# Side-chain replacements in a nanobody against a DUF4440 domain-containing protein

The target is a DUF4440 domain-containing protein.

Target sequence: MDLTALTPVQRSLWSRVEELWQLGIAQDPEPVRRALHPDYCGWVTGTDAPHDRAAAVASVGPGSPRILGHRLEPLAVSVFEDMVGVVHYRYEADVETTAGAGRSVTGRWSEVYLRRNGEWTMISVSGGPDGER

Starting nanobody, numbered sequentially along the chain: EVQLVESGGGLVQPGGSLRLSCAASGFTFSTANMGWFRQAPGQEREFVALIRAGDGSTDYSDSARGRFTISRDNAKNTVYLQMNSLKPEDTGVYFCAARSEEDFYLFGYPWYWGQGTQVTVSS

Modelled complex:
């Protein structure tokens, strides 16, 4: 995808996606909590049910895999009525477990955002690692 | 099927102690990070304590540090939370949690949860 073709609003949405990955790298759950809507509801494929904001925040905090590096490939960056943002992208991440073992993970995310006071707040995600059913 | 079953909750006076236990099954316990979260009425579930697989290192929330101790027994597939110097603010449902470091989700479902055990601290 050609990022130079994005409108300013679309660029702001993609920048928010990149910022959230930096928050995950920092493993600091409180900024992540503030970036998610109180009624956030997501669903990782391969799991039985959707998850809420508290679960999403817990996924970033202590005990999460450490992200050593990542690459994001945007496939679609869409803004509706200057209010709703939808992104679809592929990712590759190099992660390290607590035992120090490293591995590469690839996958896909679809993320939905609501624009509030000029700021994008995540309201949902779907996706996960490649190879899940 | 992952199962986490908490026990040891109850009613205790301020300054008292409780020991929570969590029996785990349905996964390789020794390679999982184990933790405790709690939820007071009307609040979101919050982190309390973590004990990692491998090196057994621990982390605590600010409110738990110095008063609570997490430990694990890999032979019994059990994680414990020793809670000392309990305060009314510690009242809530305590959830055992398990996470594999093999699964990566930036935002999602990395923790499996138990059903919780009630802890009530009141005079």
């Amino acid at each position: 995808m050609d990022l130079t073709a994005l409108t300013p609003v679309q660029r702001s949405l993609w920048s928010r996606v990149e910022e959230l990955w930096q928050l995950g790298i920092a493993q600091d759950p409180e900024p992540v909590r503030r970036a998610l809507h109180p009624d956030y509801c997501g669903w990782v494929t391969g799991t039985d049910a959707p998850h809420d904001r508290a679960a999403a925040v817990a996924s970033v905090g202590p005990g999460s895999p450490r992200i050593l590096g990542h690459r994001l490939e945007p496939l679609a960056v869409s803004v509706f009525e200057d209010m709703v943002g939808v992104v679809h992208y592929r990712y590759e991440a190099d992660v390290e477990t607590t035992a120090g073992a490293g591995r590469s993970v690839t996958g896909r995310w679809s993320e939905v955002y609501l624009r509030r006071n000029g700021e994008w707040t995540m309201i949902s995600v779907s996706g996960g690692p490649d190879g899940e059913r | 099927e992952v199962q986490l079953v908490e026990s040891g909750g109850g009613l205790v006076q301020p300054g008292g102690s409780l020991r929570l236990s969590c029996a785990a099954s349905g996964f390789t316990f020794s390679t999982a990070n184990m933790g405790w979260f709690r939820q007071a009425p009307g609040q979101e579930r919050e982190f309390v304590a973590l004990i990692r697989a491998g090196d057994g290192s621990t982390d605590y929330s600010d409110s738990a540090r110095g008063r609570f101790t997490i430990s694990r027994d890999n032979a019994k597939n059990t994680v414990y939370l020793q809670m000392n110097s309990l305060k009314p603010e510690d009242t809530g449902v305590y959830f055992c949690a398990a996470r594999s470091e093999e699964d990566f989700y930036l935002f999602g479902y990395p923790w499996y949860w138990g059903q919780g055990t009630q802890v009530t601290v009141s005079s």

All structures and binding effects here are computed, and experiments would be needed to confirm them.

## Step 1: L106Q

The L106Q variant is predicted to associate with the target about as readily as its parent, meaning the best design so far. Leu106, in the binder's CDR3 loop, rests against target Trp21, and glutamine keeps that contact. Its methylene groups may stand in for leucine against the ring. The starting design remains the parent.

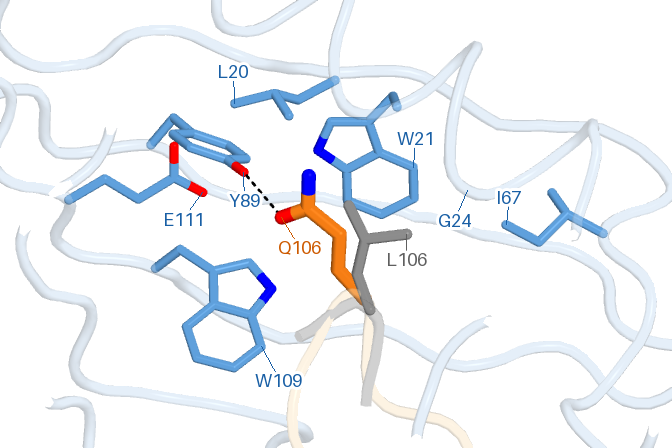
L106Q near target Trp21, Gly24 and Ile67, with the old side chain in gray, the new one in orange and target residues in blue. Throughout, dashed lines are the polar contacts of just the one model drawn; the text counts only contacts that most of the models share.

## Step 2: F104L and W111Y

Versus the parent, the variant with F104L and W111Y is predicted to bind better. In CDR3, Phe104 lies among target Trp21, Pro65, Ile67, Tyr91, Ala93, Val95 and Val105, whereas the smaller leucine touches target Arg103 and Val105. Binder Leu106 now reaches target Ile67, Tyr91 and Ala93, so much of that hydrophobic patch stays covered.

Binder Tyr111 lies against target Ala58 as tryptophan does, but its hydrogen bond goes to the backbone of target Pro62 instead of Ala58. The loop may fit better in this arrangement, although neither replacement can be credited alone. Both are carried forward.

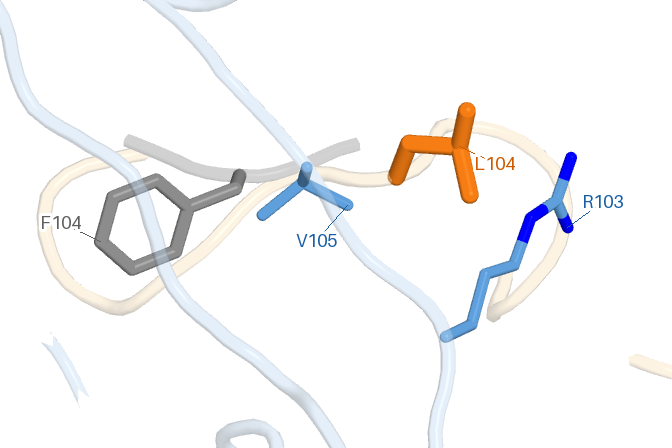
F104L beside target Arg103 and Val105, with the old binder laid onto the new pose.

## Step 3: R99T and Y111S

Owing to R99T and Y111S, the modelled complex weakens greatly. In the parent's CDR3, Arg99 hydrogen-bonds to the target backbone at Ser59 and Gly63, while Tyr111 touches target Ala58 and bonds to the backbone of Pro62. The variant cannot be placed reliably on the target, so its contacts are unknown. Threonine and serine are probably too short to make the same bonds, but their effects cannot be separated. The parent stays.

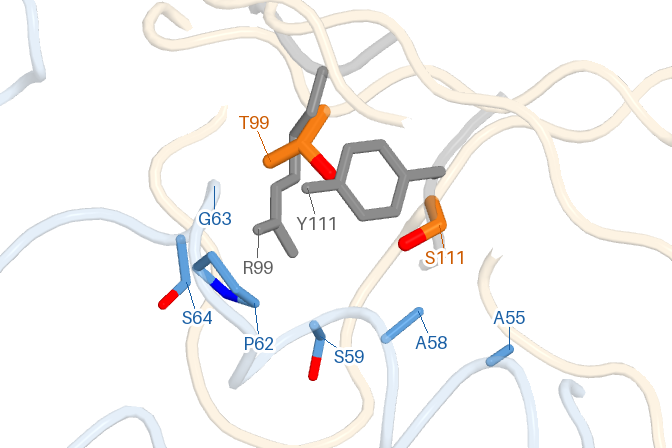
R99T and Y111S with target Ala58, Ser59, Pro62 and Gly63.

## Step 4: N33Y and L104D

The pair N33Y and L104D underperforms the parent in predicted binding. In CDR1, Asn33 hydrogen-bonds to the backbone of target Gly63; tyrosine leans on that glycine and bonds to target Thr98 instead. Binder Asp104 trades leucine's packing against target Arg103 and Val105 for a salt bridge to Arg103 and contact with Pro129, but comes close to the negative charge of target Glu132.

Binder Tyr111 also loses its bond to the target backbone. Repulsion and lost backbone bonds may together outweigh the salt bridge. Neither replacement is kept.

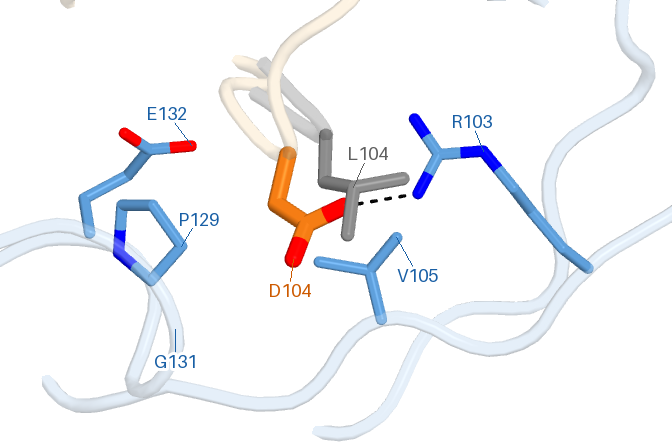
L104D among target Arg103, Val105, Pro129 and Glu132.

## Step 5: G108F

Once G108F is introduced, the nanobody is predicted to become a tighter binder. Gly108 in CDR3 offers only a backbone hydrogen bond to target Ser59. Phenylalanine preserves it and adds a ring that nestles among target Val32, Leu36, Ala56, Val60 and Met122.

Filling this hydrophobic pocket probably explains the gain, which comes despite some lost contacts, including a salt bridge from binder Glu44 to target Arg33. G108F joins F104L and W111Y in the parent.

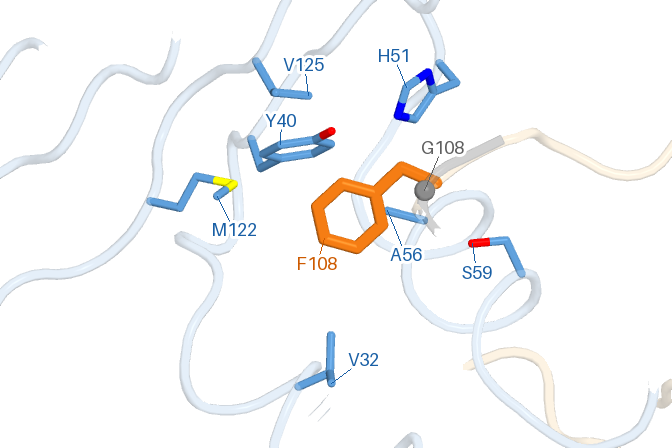
G108F with target Val32, Ala56, Ser59 and Met122.

## Step 6: G54S and P110T

With G54S and P110T, the binder is expected to associate less readily than the parent. Gly54 in CDR2 has no stable target contact, while serine reaches target Thr98. In CDR3, Thr110 keeps proline's contact with target His51 and adds Ala55.

However, binder Phe108 loses target Val32, Leu36 and Val60 and meets target Trp109 instead. Proline restricts the backbone and may help aim the ring into its pocket, although this step does not isolate that effect. Both replacements are dropped.

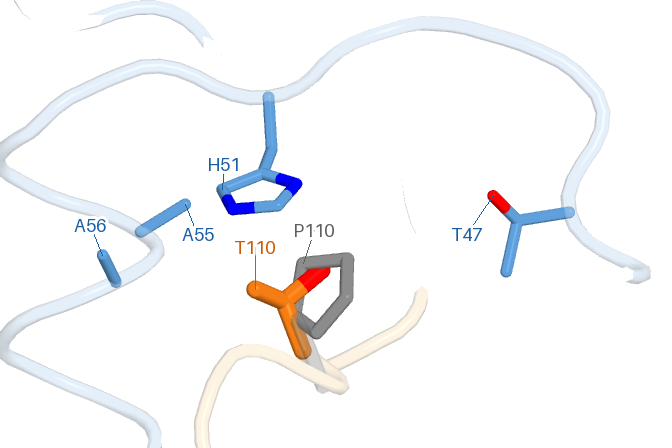
P110T near target Thr47, His51, Ala55 and Ala56.

## Step 7: R52Y

Versus the parent, R52Y is predicted to bind about equally well. Arg52 in CDR2 only grazes target Gly63. Tyrosine hydrogen-bonds to that residue's backbone and lies against both it and target Thr98. The added contacts bring no clear benefit, perhaps because the new bond merely replaces one to water. The parent keeps arginine.

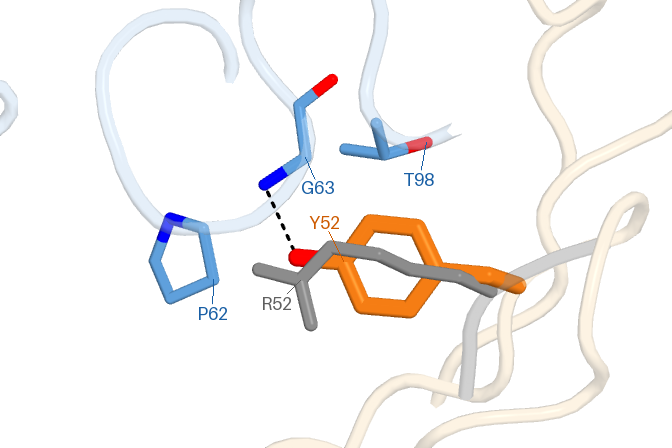
R52Y beside target Pro62, Gly63 and Thr98.

## Step 8: Y105A

With Y105A, the modelled complex stays about as stable as before. Tyr105 in CDR3 touches target Val44 and Pro129, and alanine retains only Pro129. Elsewhere, the salt bridge from binder Glu44 to target Arg33 returns. Removing a whole ring at no clear cost suggests that it contributes little. The parent is unchanged.

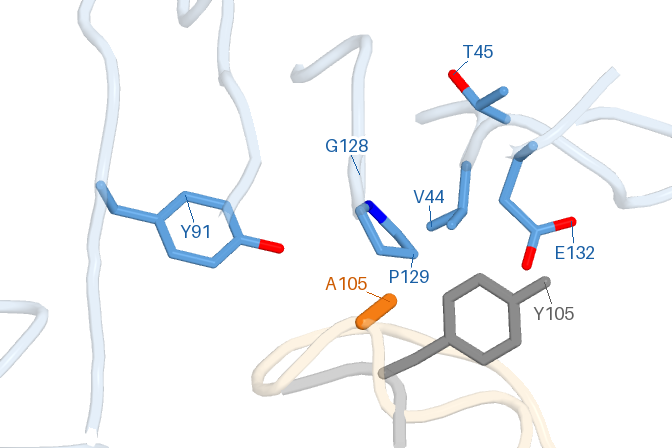
Y105A with target Val44, Thr45 and Pro129.

## Step 9: L50R

L50R falls far below the parent in predicted binding. Leu50 in CDR2 sits against target Gly63, as does arginine, so the local contact alone does not explain the result. Farther away, binder Phe108 again exchanges target Val32, Leu36 and Val60 for Trp109.

A long, charged side chain may be hard to accommodate where leucine fits, and could disturb how the binder sits on the target. Leucine stays.

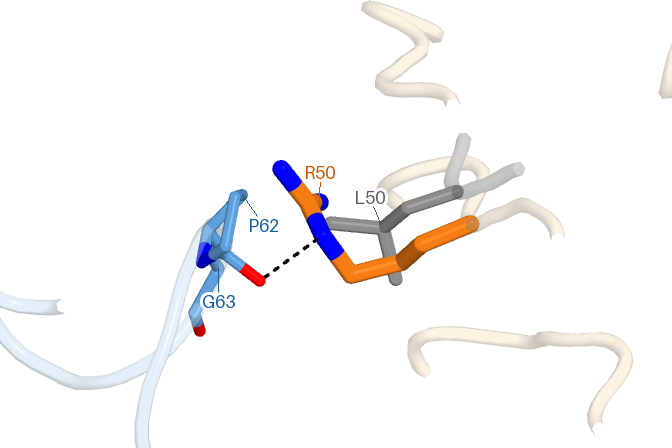
L50R beside target Pro62 and Gly63.

## Step 10: L106V

Once L106V is introduced, the binder is predicted to be neither clearly tighter nor weaker. In the current parent, Leu106 contacts target Trp21, Ile67 and Tyr91, and valine reaches the same residues. The shorter hydrophobic side chain appears sufficient for this patch, but it is not carried forward.

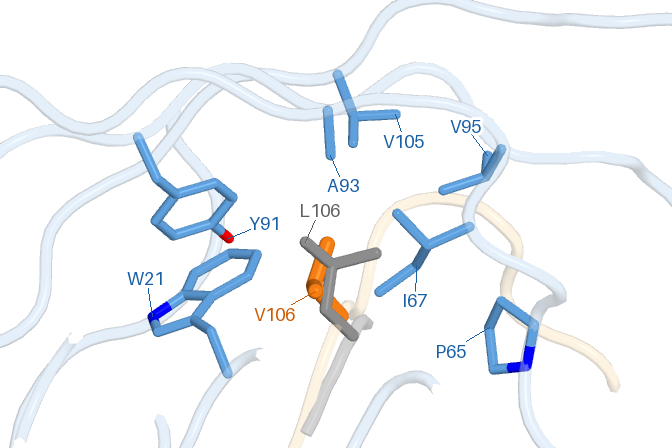
L106V among target Trp21, Ile67 and Tyr91.

## Step 11: P110E

The P110E variant is predicted to associate less readily than the parent. Glutamate touches target His51 just as proline does, yet binder Phe108 gives up target Val32, Leu36 and Val60 for Trp109.

The same shift accompanies threonine in step 6, and here it follows a single replacement. This supports the inference that Pro110 shapes CDR3 so that Phe108 stays seated. The parent retains proline.

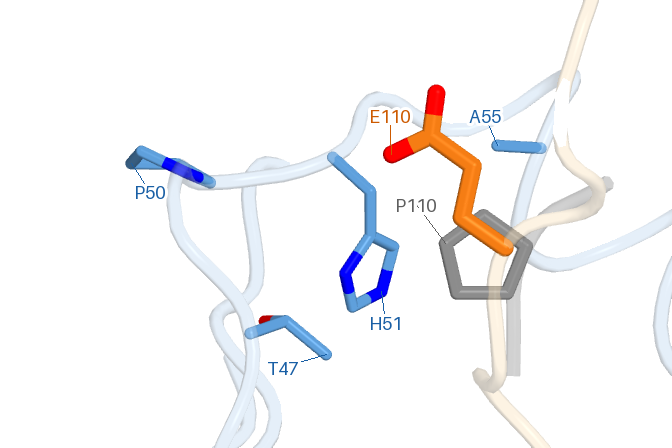
P110E near target Thr47, Pro50, His51 and Ala55.

## Step 12: D59Y

Compared with the parent, D59Y has about the same computed binding strength. Asp59 in the binder's CDR2 touches target Pro62, and tyrosine keeps this contact while adding a hydrogen bond to target Arg66. Binder Asn33 and Arg52 also gain bonds to the target backbone. The contacts do not explain why no advantage follows, and the parent stands.

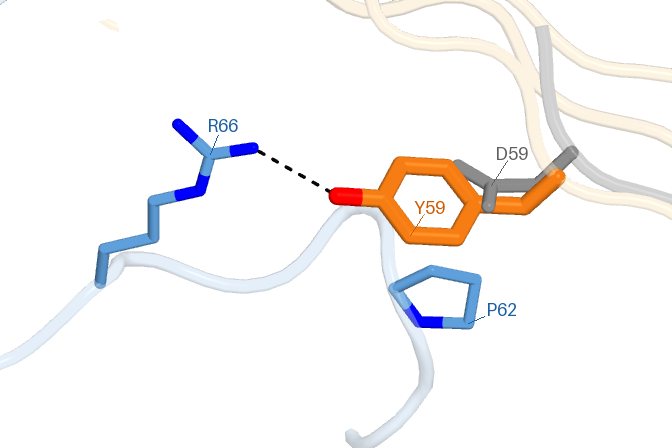
D59Y with target Pro62 and Arg66.

## Step 13: F108Y and Y109T

Owing to F108Y and Y109T, the complex is predicted to weaken. Binder Tyr108 keeps the backbone bond to target Ser59 and the contact with Met122, but leaves target Val32, Leu36, Ala56 and Val60 for Trp109 and Val125. Its hydroxyl may be poorly suited to the nonpolar pocket.

Meanwhile, binder Tyr109 rests on target Thr47, whereas threonine only brushes target Ser59, and binder Pro110 loses target His51. Either replacement could be responsible, and neither is kept.

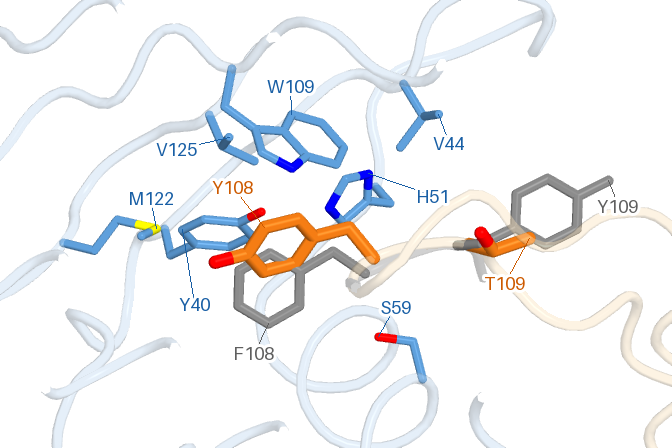
F108Y and Y109T with target His51, Ser59, Trp109, Met122 and Val125.

## Step 14: R52E

R52E underperforms the parent in computed binding. Arginine at this CDR2 position makes only glancing contact with target Gly63, and glutamate is similarly marginal against target Gly63 and Thr98. These contacts do not account for the loss. Since neutral tyrosine is tolerated, adding a negative charge seems a likelier cause than removing a positive one. Arginine stays.

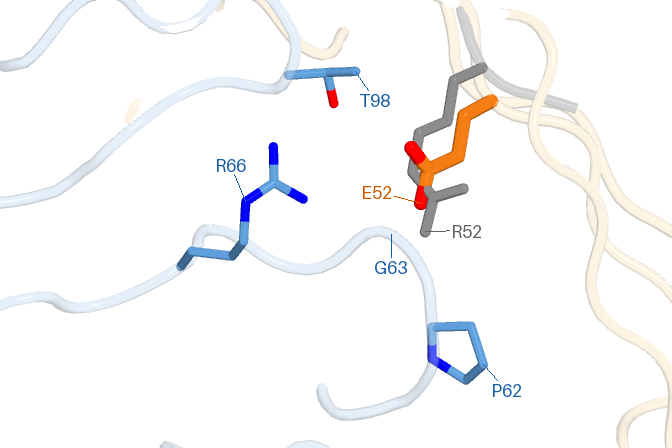
R52E near target Pro62, Gly63, Arg66 and Thr98.

## Step 15: L50I

Once L50I is introduced, the nanobody is expected to bind about as tightly as before. Isoleucine lies against target Gly63 as leucine does. Set beside L50R, this suggests that the position accepts different branching as long as the side chain stays nonpolar and similar in size. The parent is unchanged.

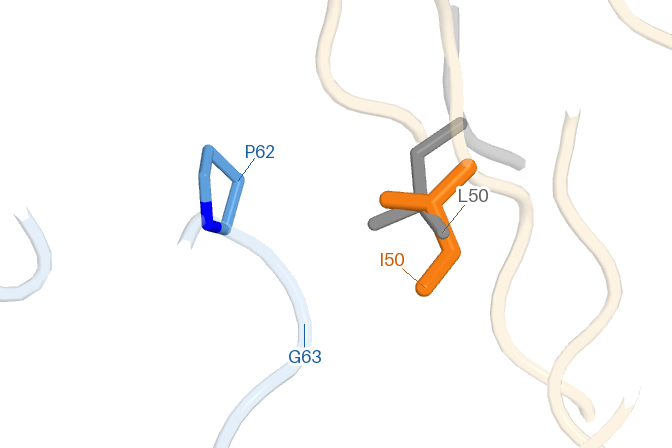
L50I beside target Pro62 and Gly63.

## Step 16: G54S and Y105A

The variant with G54S and Y105A is predicted to associate about as readily as the parent. Binder Ser54 adds a contact with target Thr98 that glycine lacks, while Ala105 keeps target Pro129 and loses Val44. Because Y105A alone is neutral, G54S appears neutral too, which points to P110T as the likely cause of the loss in step 6. Neither G54S nor Y105A is adopted.

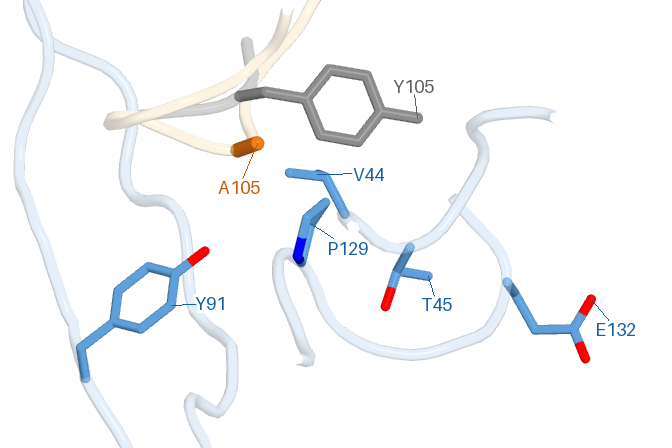
Y105A near target Val44, Tyr91 and Pro129.

## Step 17: E101I

Versus the parent, E101I is modelled to bind about equally well. Glu101 in CDR3 hydrogen-bonds to target Thr98, and isoleucine packs against it instead. Threonine has both a hydroxyl and a methyl group, which may let it accept either partner. Elsewhere, binder Asn33 and Arg52 gain bonds to the target backbone, and binder Tyr109 loses target Thr47. The parent stays.

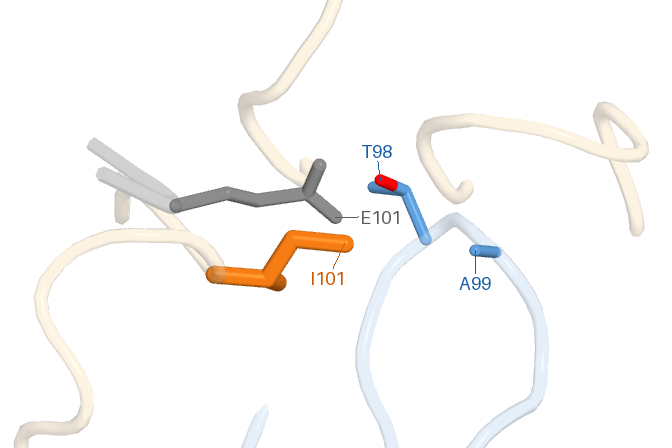
E101I beside target Thr98 and Ala99.

## The final design

The best design carries F104L, G108F and W111Y. Its predicted binding is far better than that of the starting nanobody, and its interface is modelled with moderate confidence.

Final sequence: EVQLVESGGGLVQPGGSLRLSCAASGFTFSTANMGWFRQAPGQEREFVALIRAGDGSTDYSDSARGRFTISRDNAKNTVYLQMNSLKPEDTGVYFCAARSEEDLYLFFYPYYWGQGTQVTVSS

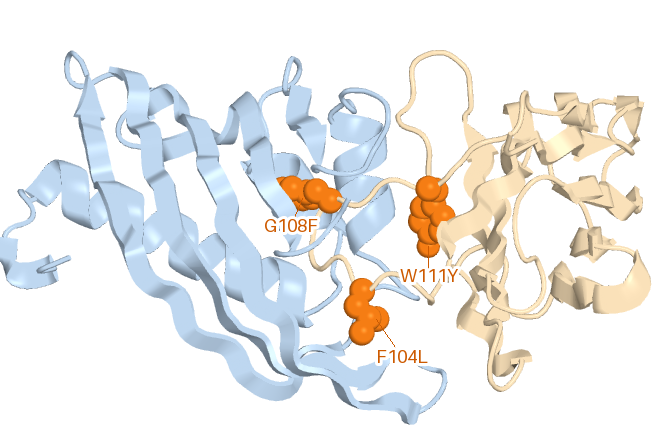
The whole final complex, with the target in pale blue, the binder in pale orange and the side chains changed by F104L, G108F and W111Y as orange spheres.

## What this target wants from a binder

The predictions favor an interface carried mainly by a hydrophobic CDR3. The clearest preference is for phenylalanine at binder position 108, seated among target Val32, Leu36, Ala56, Val60 and Met122, with binder Pro110 probably holding the loop in shape. Binder Leu106 and Phe107 cover the patch around target Trp21 and Ile67, and valine serves equally well at 106. Binder Leu104 and Tyr111 are favored as a pair, while Arg99 supplies a hydrogen bond to the backbone of target Ser59. In CDR2, position 50 suits leucine or isoleucine against target Gly63.

Binder positions 54, 59, 101 and 105 tolerate the replacements tried, and extra contacts there bring no predicted gain. The predictions argue against arginine at 50, glutamate at 52 and giving up proline at 110. They also disfavor the pairs N33Y with L104D, F108Y with Y109T, and especially R99T with Y111S. Every variant in which the ring at 108 loses target Val32, Leu36 and Val60 is predicted to bind worse, so that pocket is worth checking even after a replacement elsewhere in the binder.